A surface made largely of methionines, aromatic rings and aliphatic side chains poses a problem of fit: a binder has to cover uneven, oily ground while accommodating the polar groups scattered across it. The target here, an SH3 domain-containing protein from Cyclobacteriaceae, presented such a site across helices, strands and loops.

Target sequence: MKSTILLLVICIFLSSCNYNKLEGTFIYTEVPKEKKKDESLFGWGVELGKEIACSSIGVITFKNGKCYYSMSFFGVKQDMKVDYHIENGIIYINSNMFNKGGVGLFELVDNNTITYQGCIFKRDDLSKYKEGKTSSKVNLRAGPGTNHDILKSLDKDTEIFLIERKGEWVKVRANWKEGYIHQDFIKAD

The starting design was a 65-residue minibinder that met the target with its second and third helices.

Starting sequence: MKLFDFLDSDDDEDKTMEDLAGDVLEAIFALSDYFEENGGSESEFEELLKRIEKKFLKNVKKIQK

A model of the two together, with the target as the first chain:
């Protein structure tokens, strides 16, 4: 009797240590400003630095055992697809970008929240958005208009989520990347 | 301090893009920490950020050749 209970407890602990596959997209969420003691004259610089760093990571997607993220620093852009594992609530992304000493670790706070160095990434609930597909090869842009930078080219029939309309432009999510495409290139489901 | 270690570092042509991204990310967090500890003006922030940018872009050009 006691030996059976002990074995069950051990199995539960071992299983709990290995709840370690993620699915879904986590988006940098601007942290609400906390009214701590007093606003430092330099609080704007602290907040701006963190916002630049957090938004440069921006979006992290986990799919089929891989971690997908895009980095954009000073106009240099690169999409990444790397391995990861999770141990005791810590996400170990196999990338030198995140494994430097003094930068901190990604922590899975709960099923919907990841933190990193004060950045908060919240799970995007894509189920609330309509689904669609691109009707042709189309550029995904940083803003609503052809005067905005091209982030990526999307192939015809790329599955997208329709997030928000800005005039004739629609903010969409394609895989792990958000951007704008013109409504003429969307065929809704 | 990681900010000035980055700004004053020697060039390293063996780094990958991931290494450079990590360095610049760490430097930007360090800029925030620097202001928390020391303060400064808006123009000092912009100057330090431009120095981070210049260092990063120089290193990127070296590894993209």
């Amino acid at each position: 009797m006691k030996s059976t209970i002990l074995l069950l407890v051990i199995c539960i602990f071992l299983s709990s240590c290995n709840y370690n596959k993620l699915e879904g997209t986590f988006i940098y969420t601007e942290v609400p400003k906390e009214k701590k003691k007093d606003e430092s004259l330099f609080g704007w610089g602290v907040e701006l630095g963190k916002e630049i760093a957090c938004s440069s990571i921006g979006v992290i997607t986990f799919k089929n055992g891989k971690c997908y993220y895009s980095m954009s620093f000073f106009g240099v852009k690169q999409d990444m697809k790397v391995d990861y594992h999770i141990e005791n609530g810590i996400i170990y992304i196999n990338s030198n970008m995140f494994n430097k000493g003094g930068v901190g670790l990604f922590e899975l706070v709960d099923n919907n929240t990841i933190t990193y160095q004060g950045c908060i990434f919240k799970r995007d609930d894509l189920s609330k958005y309509k689904e669609g597909k691109t009707s042709s090869k189309v550029n995904l842009r940083a803003g609503p208009g052809t005067n905005h930078d091209i982030l990526k080219s999307l192939d015809k029939d790329t599955e997208i989520f329709l997030i928000e309309r800005k005039g004739e432009w629609v903010k969409v999510r394609a895989n792990w990347k958000e951007g704008y495409i013109h409504q003429d290139f969307i065929k809704a489901d | 301090m990681k900010l000035f270690d980055f700004l004053d570092s020697d060039d390293d042509e063996d780094k990958t893009m991931e290494d450079l991204a990590g360095d610049v990310l760490e430097a930007i967090f360090a800029l925030s920490d620097y202001f928390e500890e020391n303060g400064g003006s808006e123009s000092e922030f912009e100057e330090l950020l431009k120095r981070i940018e210049k260092k990063f872009l120089k290193n990127v050009k070296k590894i993209q050749k």

All structures and binding outcomes were computed rather than measured. Each round introduced mutations into the parent, the best binder up to that point.

## Round 1: Leu25 and Glu53

The binder with leucine 25 to arginine and glutamate 53 to glutamine was predicted to bind less avidly than the parent. On helix 2, Leu25 had nestled among the target's Ala53, Ile57, Phe73, Met97, Phe98 and Tyr116. Arginine hydrogen-bonded to target Ser56 and the Ala53 backbone but left Met97 and Phe98, while binder Gln53 kept its contact with target Phe74. The new bonds probably could not repay placing a charge in an oily pocket.

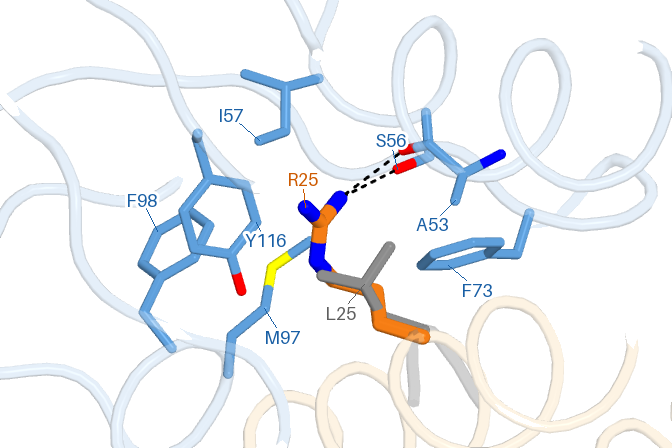
Leucine 25 to arginine near target Ala53, Ser56 and Phe98, with the old side chain gray, the new one orange and target residues blue. In every panel, a dashed line is a polar contact in that particular model; only those that persist from model to model count as bonds in the text.

## Round 2: Met17 and Glu53

With methionine 17 to arginine and glutamate 53 to aspartate, the binder was expected to bind less tightly. Met17, on helix 2, had rested against target Met71 and Gln78, which arginine only grazed. On helix 3, the shorter Asp53 still reached target Phe74, so the lost methionine packing seemed the likelier cause.

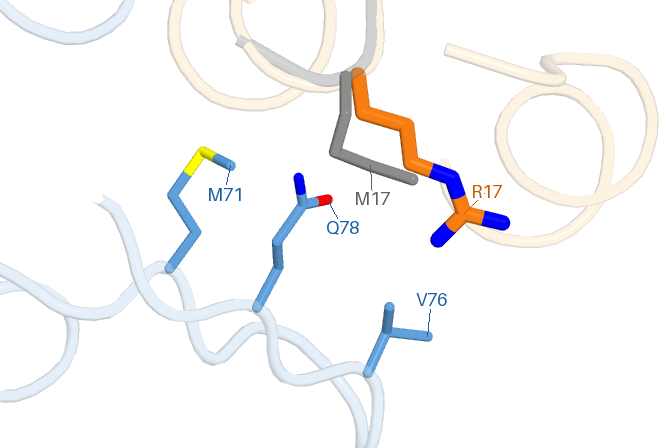
Methionine 17 to arginine beside target Met71, Val76 and Gln78.

## Round 3: Glu18, Leu25, Glu26 and Ile52

Carrying glutamate 18 to isoleucine, leucine 25 to isoleucine, glutamate 26 to tyrosine and isoleucine 52 to methionine, the modelled complex appeared far less stable than the parent's. In the parent, Leu25 had filled its pocket, while Glu18, Glu26 and Ile52 had touched target Met80, Val103 and Phe74, respectively. The variant could not be placed reliably, so no contacts explained the loss.

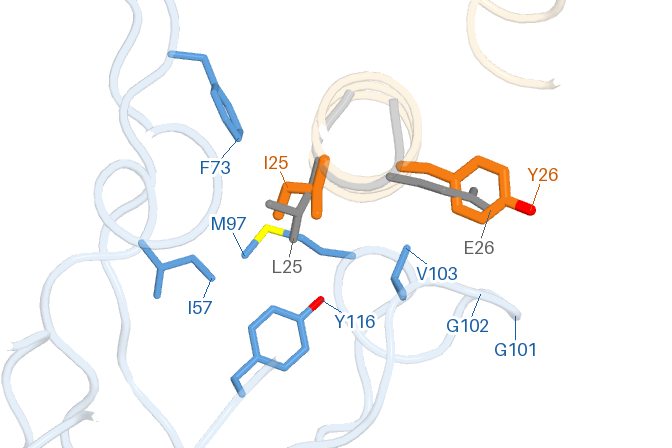
Leucine 25 to isoleucine and glutamate 26 to tyrosine, with target Ile57, Phe73, Val103 and Tyr116.

## Round 4: Val24 and Glu42

Valine 24 to glycine and glutamate 42 to lysine were evaluated together, and predicted binding was weaker than the parent's. Val24 had leaned on target Phe73, which glycine hardly reached, whereas Lys42 stayed against target Trp44 as glutamate had. Glycine may have cost both packing and stability in helix 2.

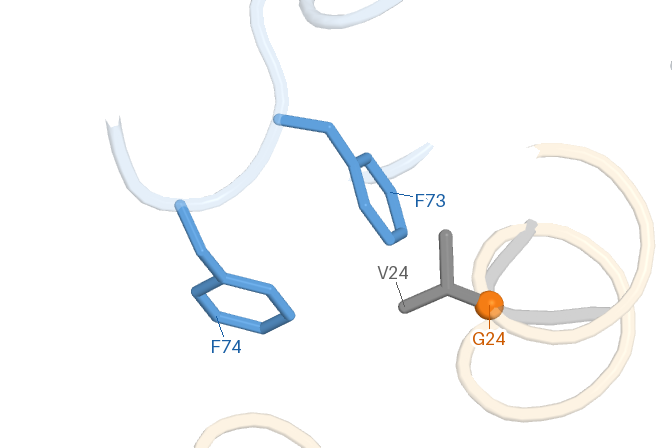
Valine 24 to glycine next to target Phe73 and Phe74.

## Round 5: Val24 and Leu49

The variant with valine 24 to threonine and leucine 49 to tyrosine was computed to be a stronger binder. Threonine, similar in shape to valine, preserved the contact with target Phe73. On helix 3, Leu49 had met only target Phe74, but tyrosine also reached target Ile52. That wider coverage plausibly supplied the gain, although neither mutation was tested alone. Both were carried forward.

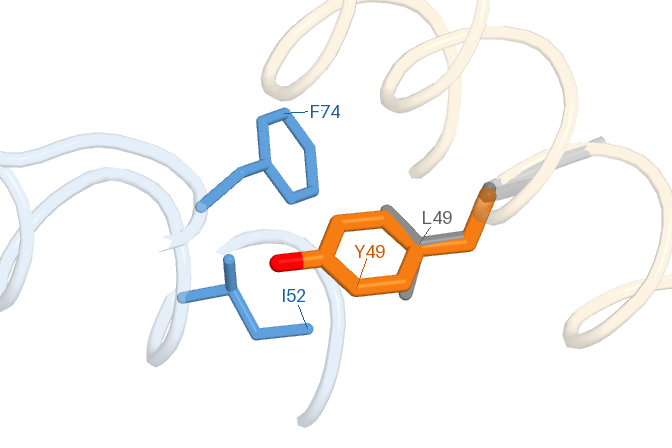
Leucine 49 to tyrosine with target Ile52 and Phe74.

## Round 6: Glu18 and Glu26

Glutamate 18 to lysine and glutamate 26 to glutamine seemed to leave predicted affinity about where it was. Lys18 remained against target Met80 but lacked glutamate's hydrogen bond to target Tyr69. Position 26, scarcely engaged before, gained hydrogen bonds to target Tyr116 and Gln117. These polar changes may have cancelled out, and the parent was retained.

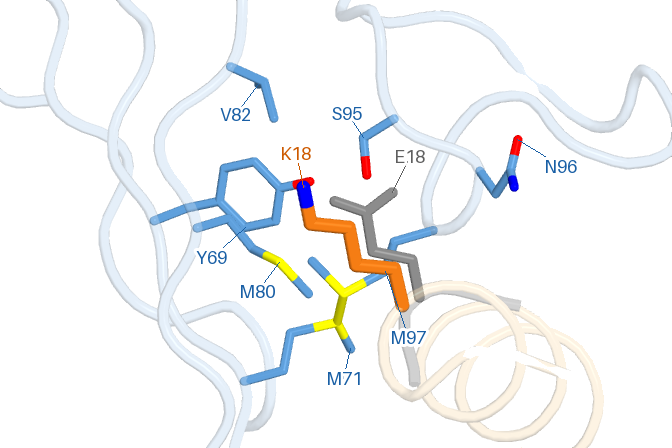
Glutamate 18 to lysine near target Tyr69, Met80 and Met97.

## Round 7: Ala21 and Glu36

The binder with alanine 21 to phenylalanine and glutamate 36 to tyrosine was predicted to bind more avidly than the parent. From helix 2, Ala21 had touched the target's Met71, Phe73 and Met97. Phenylalanine kept these and spread over the target's strands to Ser72, Val76, Lys77 and Gln78. Tyr36 only brushed target Val46, where glutamate had packed, so the ring at 21 was the more likely contributor. Both mutations entered the parent.

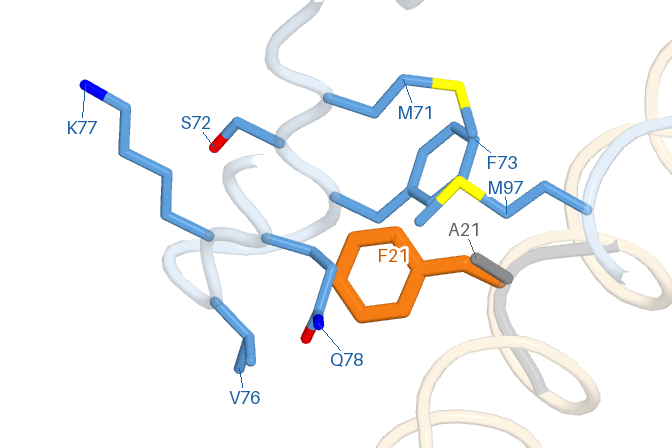
Alanine 21 to phenylalanine among target Met71, Phe73, Val76, Gln78 and Met97.

## Round 8: Asp23, Leu25, Phe35 and Glu53

With aspartate 23 to methionine, leucine 25 to methionine, phenylalanine 35 to tyrosine and glutamate 53 to proline, the binder was expected to bind far less tightly. Position 23 lost its salt bridge to target Lys100, and Met25 traded target Ala53, Ile57 and Phe98 for Met97, Val103 and Tyr116. Tyr35 added contacts with target Leu41 and Phe42. Proline still touched target Phe74 but may have distorted helix 3, leaving several possible causes.

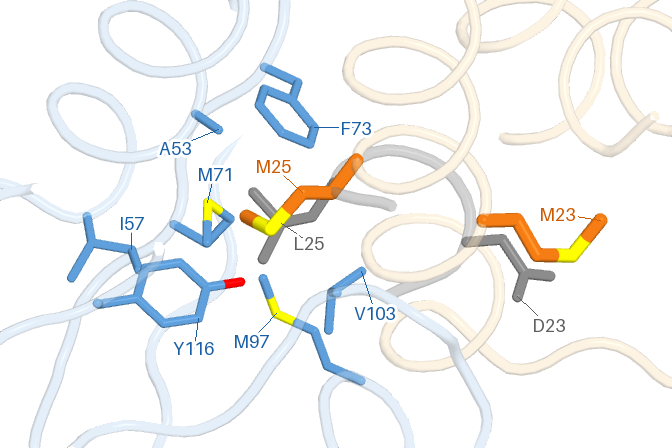
Leucine 25 and aspartate 23, each to methionine, with target Ala53, Ile57, Phe73 and Met97.

## Round 9: Glu26 and Tyr36

Carrying glutamate 26 to asparagine and tyrosine 36 to lysine, the modelled complex appeared about as stable as the parent's. Both old residues had made only glancing contact. Asn26 met target Val103 and hydrogen-bonded to target Gln117, and Lys36 lay against target Val46. Such contacts perhaps offered little over contact with water, and neither mutation was kept.

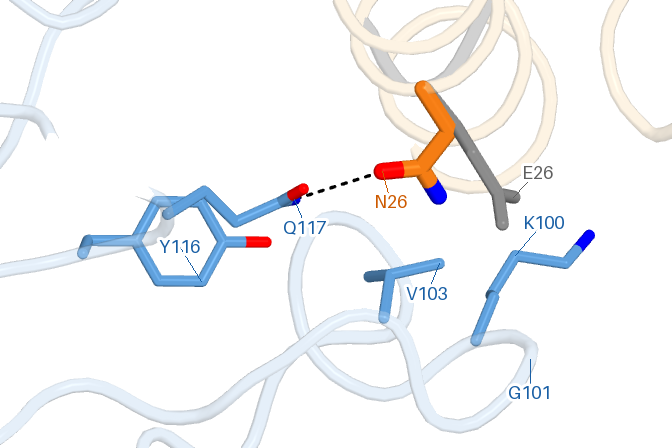
Glutamate 26 to asparagine near target Lys100, Val103 and Gln117.

## Round 10: Phe21 and Tyr49

Phenylalanine 21 to valine was evaluated with tyrosine 49 to phenylalanine, and predicted binding was much weaker. Valine fell short of target Ser72, Val76, Lys77 and Gln78, and the binder's nearby Leu25 lost target Ile57, Met71 and Phe98. Phe49 retained tyrosine's partners, which suggested that the damage arose at position 21.

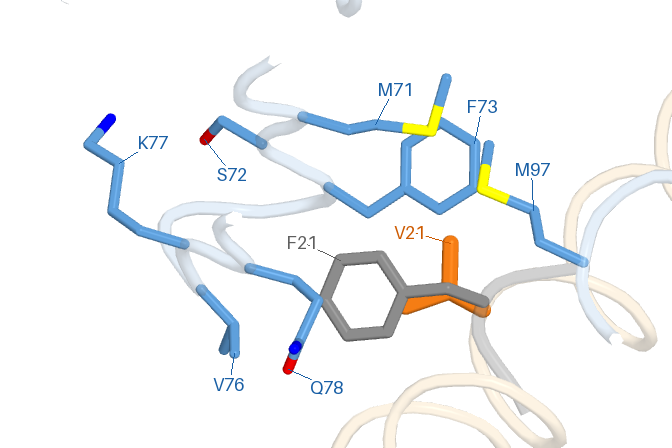
Phenylalanine 21 to valine with target Met71, Phe73, Val76 and Gln78.

## Round 11: Phe21 and Tyr49

The variant with phenylalanine 21 to aspartate and tyrosine 49 to valine was computed to be a far weaker binder. It gave no trustworthy bound arrangement from which to read contacts. Presumably a carboxylate was ill suited to the space among target Met71, Phe73 and Met97, and valine may have been too short to span target Ile52 and Phe74.

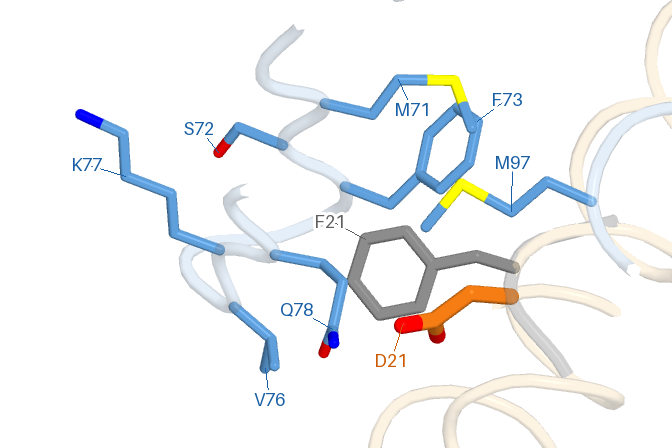
Phenylalanine 21 to aspartate, overlaid on the parent's pose, with target Met71, Phe73 and Met97.

## Round 12: Phe45 and Leu57

Phenylalanine 45 to alanine and leucine 57 to serine seemed to leave predicted affinity lower. On helix 3, Phe45 had covered the target's Trp44, Gly45, Leu48, Gly49 and Ile52, of which alanine kept only Trp44. Ser57 lost merely faint contacts with target Phe74 and Val76. The missing ring probably mattered more, since glycines leave flat ground on which an aromatic side chain can lie.

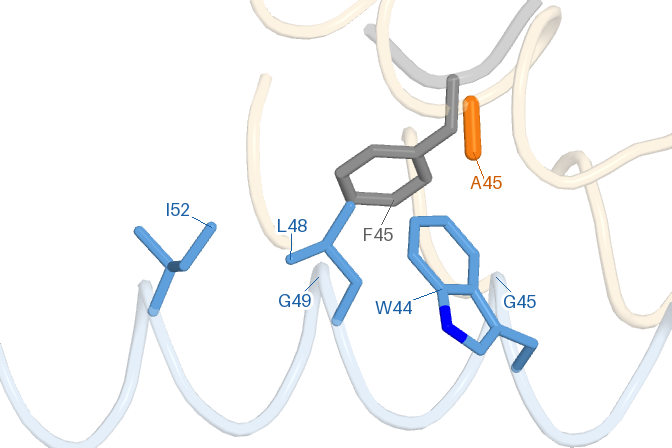
Phenylalanine 45 to alanine beside target Trp44, Gly45, Leu48, Gly49 and Ile52.

## Round 13: Asp8, Glu26, Ile28 and Phe35

The binder with aspartate 8 to glutamine, glutamate 26 to aspartate, isoleucine 28 to phenylalanine and phenylalanine 35 to methionine was predicted to bind more avidly than the parent. Phe28 held isoleucine's contacts with target Ile52, Ala53 and Phe73 and added Phe74. Position 35 shifted from target Gly45 to Val46, and the binder's loop residue Gly40 gained a backbone hydrogen bond with target Trp44. Gln8, on helix 1, stayed clear of the target, and Asp26 only skimmed it. The larger ring and the backbone bond could each have helped, and all four mutations were carried forward.

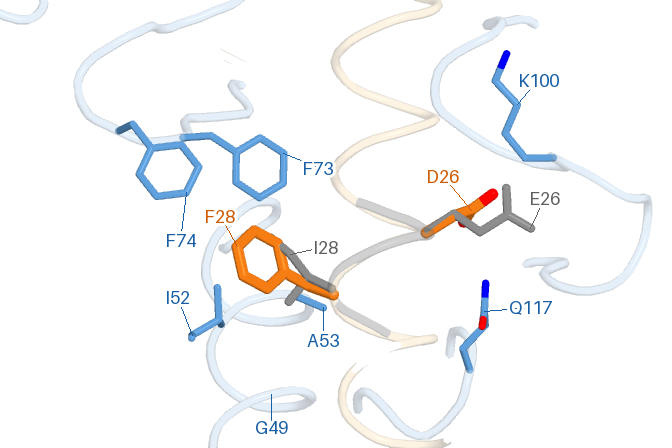
Isoleucine 28 to phenylalanine and glutamate 26 to aspartate, with target Ile52, Phe73, Phe74 and Lys100.

## Round 14: Phe21 and Asp26

With phenylalanine 21 to isoleucine and aspartate 26 to serine, the binder was expected to bind less tightly. Isoleucine gave up target Ser72, Val76 and Lys77, Ser26 made no lasting contact, and the backbone bond from binder Gly40 disappeared. Hydrophobicity alone apparently could not replace the ring's reach.

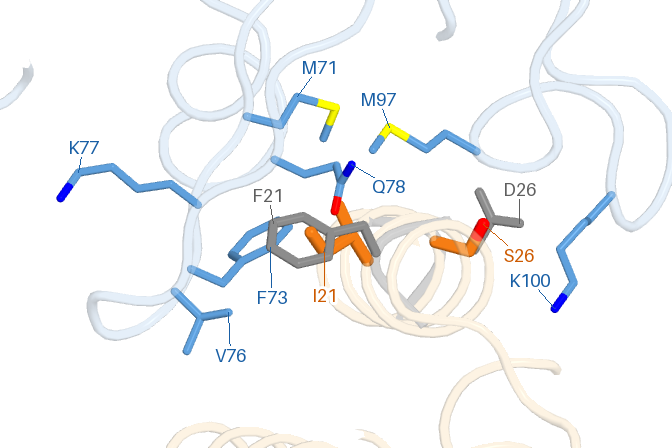
Phenylalanine 21 to isoleucine and aspartate 26 to serine, with target Phe73, Val76, Lys77 and Lys100.

## Round 15: Phe21 and Met35

Carrying phenylalanine 21 to serine and methionine 35 to phenylalanine, the modelled complex appeared less stable than the parent's. Serine touched only target Met97, Phe35 moved from target Val46 back to Gly45, and binder Gly40 again lost its bond. Uncovering the target's hydrophobic strands was probably the main cost.

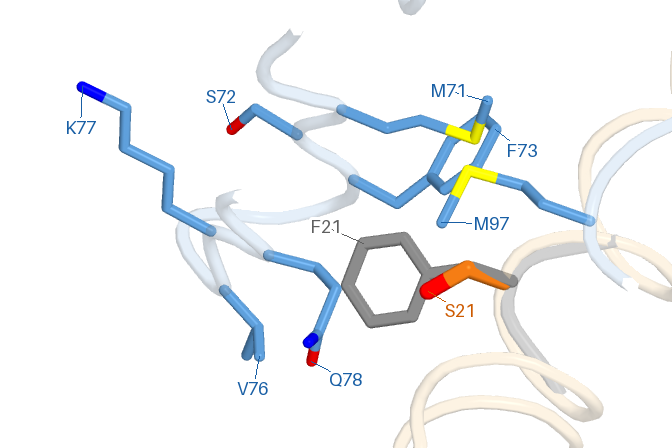
Phenylalanine 21 to serine with target Met71, Phe73, Val76 and Met97.

## Round 16: Gly22 and Leu25

Glycine 22 to aspartate and leucine 25 to glutamine were evaluated together, and predicted binding was weaker. Glutamine hydrogen-bonded to target Ser56, Tyr116 and the Ala53 backbone but let go of Ile57 and Phe98. Asp22 pressed on target Met97, which glycine had hardly touched, and binder Asp19 lost its salt bridge to target Lys100. As with arginine, polar bonds at 25 seemed a poor exchange for leucine's fit.

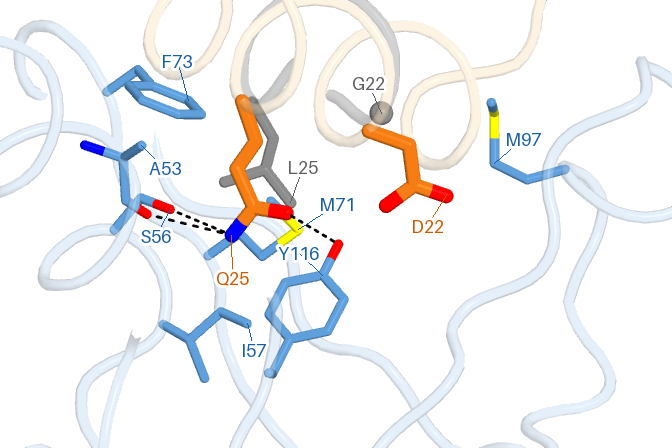
Leucine 25 to glutamine and glycine 22 to aspartate, with target Ala53, Ser56, Met97 and Tyr116.

## Round 17: Phe21, Thr24, Asp26 and Tyr36

The variant with phenylalanine 21 to alanine, threonine 24 to valine, aspartate 26 to glutamate and tyrosine 36 to glutamate was computed to be a far weaker binder. Ala21 retreated to target Met71, Phe73 and Met97, and Glu36 missed target Phe42, which tyrosine had reached in this parent. Contacts at 24 and 26 changed little. Lost aromatic packing, along with the broken backbone bond from binder Gly40, offered the simplest explanation.

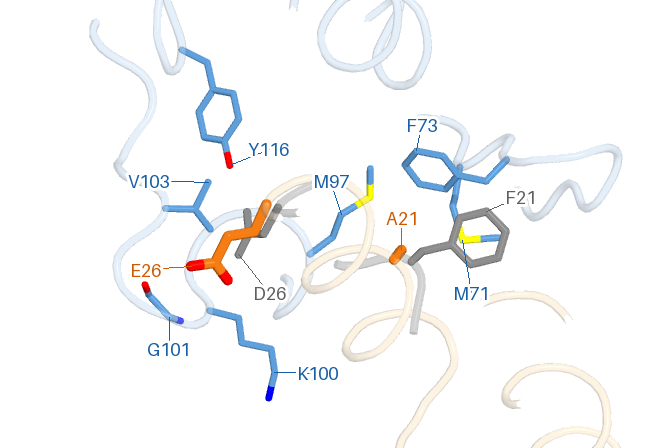
Phenylalanine 21 to alanine and aspartate 26 to glutamate, with target Met71, Phe73, Met97 and Lys100.

## The resulting design

The best design came from round 13 and included the mutations of rounds 5 and 7. It differed from the start by Gln8, Phe21, Thr24, Asp26, Phe28, Met35, Tyr36 and Tyr49, and was predicted to bind far better, with a confidently modelled interface.

Final sequence: MKLFDFLQSDDDEDKTMEDLFGDTLDAFFALSDYMYENGGSESEFEELYKRIEKKFLKNVKKIQK

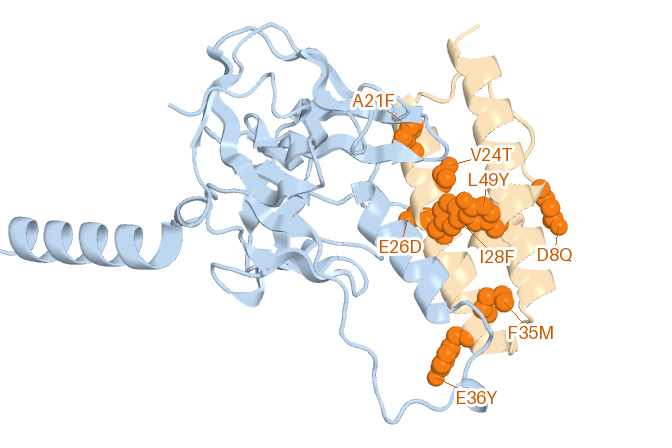
The final complex, with the target pale blue, the binder pale orange and side chains that differ from the start as orange spheres.

The predictions favored broad aromatic coverage from both contacting helices. On helix 2, Phe21 lay across the target's strands, Phe28 spanned target Ile52 and Phe74, and the unchanged Phe29 met target Tyr116. On helix 3, Phe45 covered the patch beside target Trp44, while Tyr49 and the unchanged Phe56 met target Phe74. The preferred designs also kept leucine at 25, a small branched side chain at 24, and aspartates at 19 and 23 facing target Lys100. Positions 18, 26 and 36 accepted some polar replacements without predicted benefit.

Because mutations always came in groups, these preferences remained inferences. The changes to avoid, by these predictions, were shrinking the rings at 21 or 45, exchanging Leu25 for a polar or differently shaped side chain, putting a charge at 17, and placing glycine or proline within the contacting helices.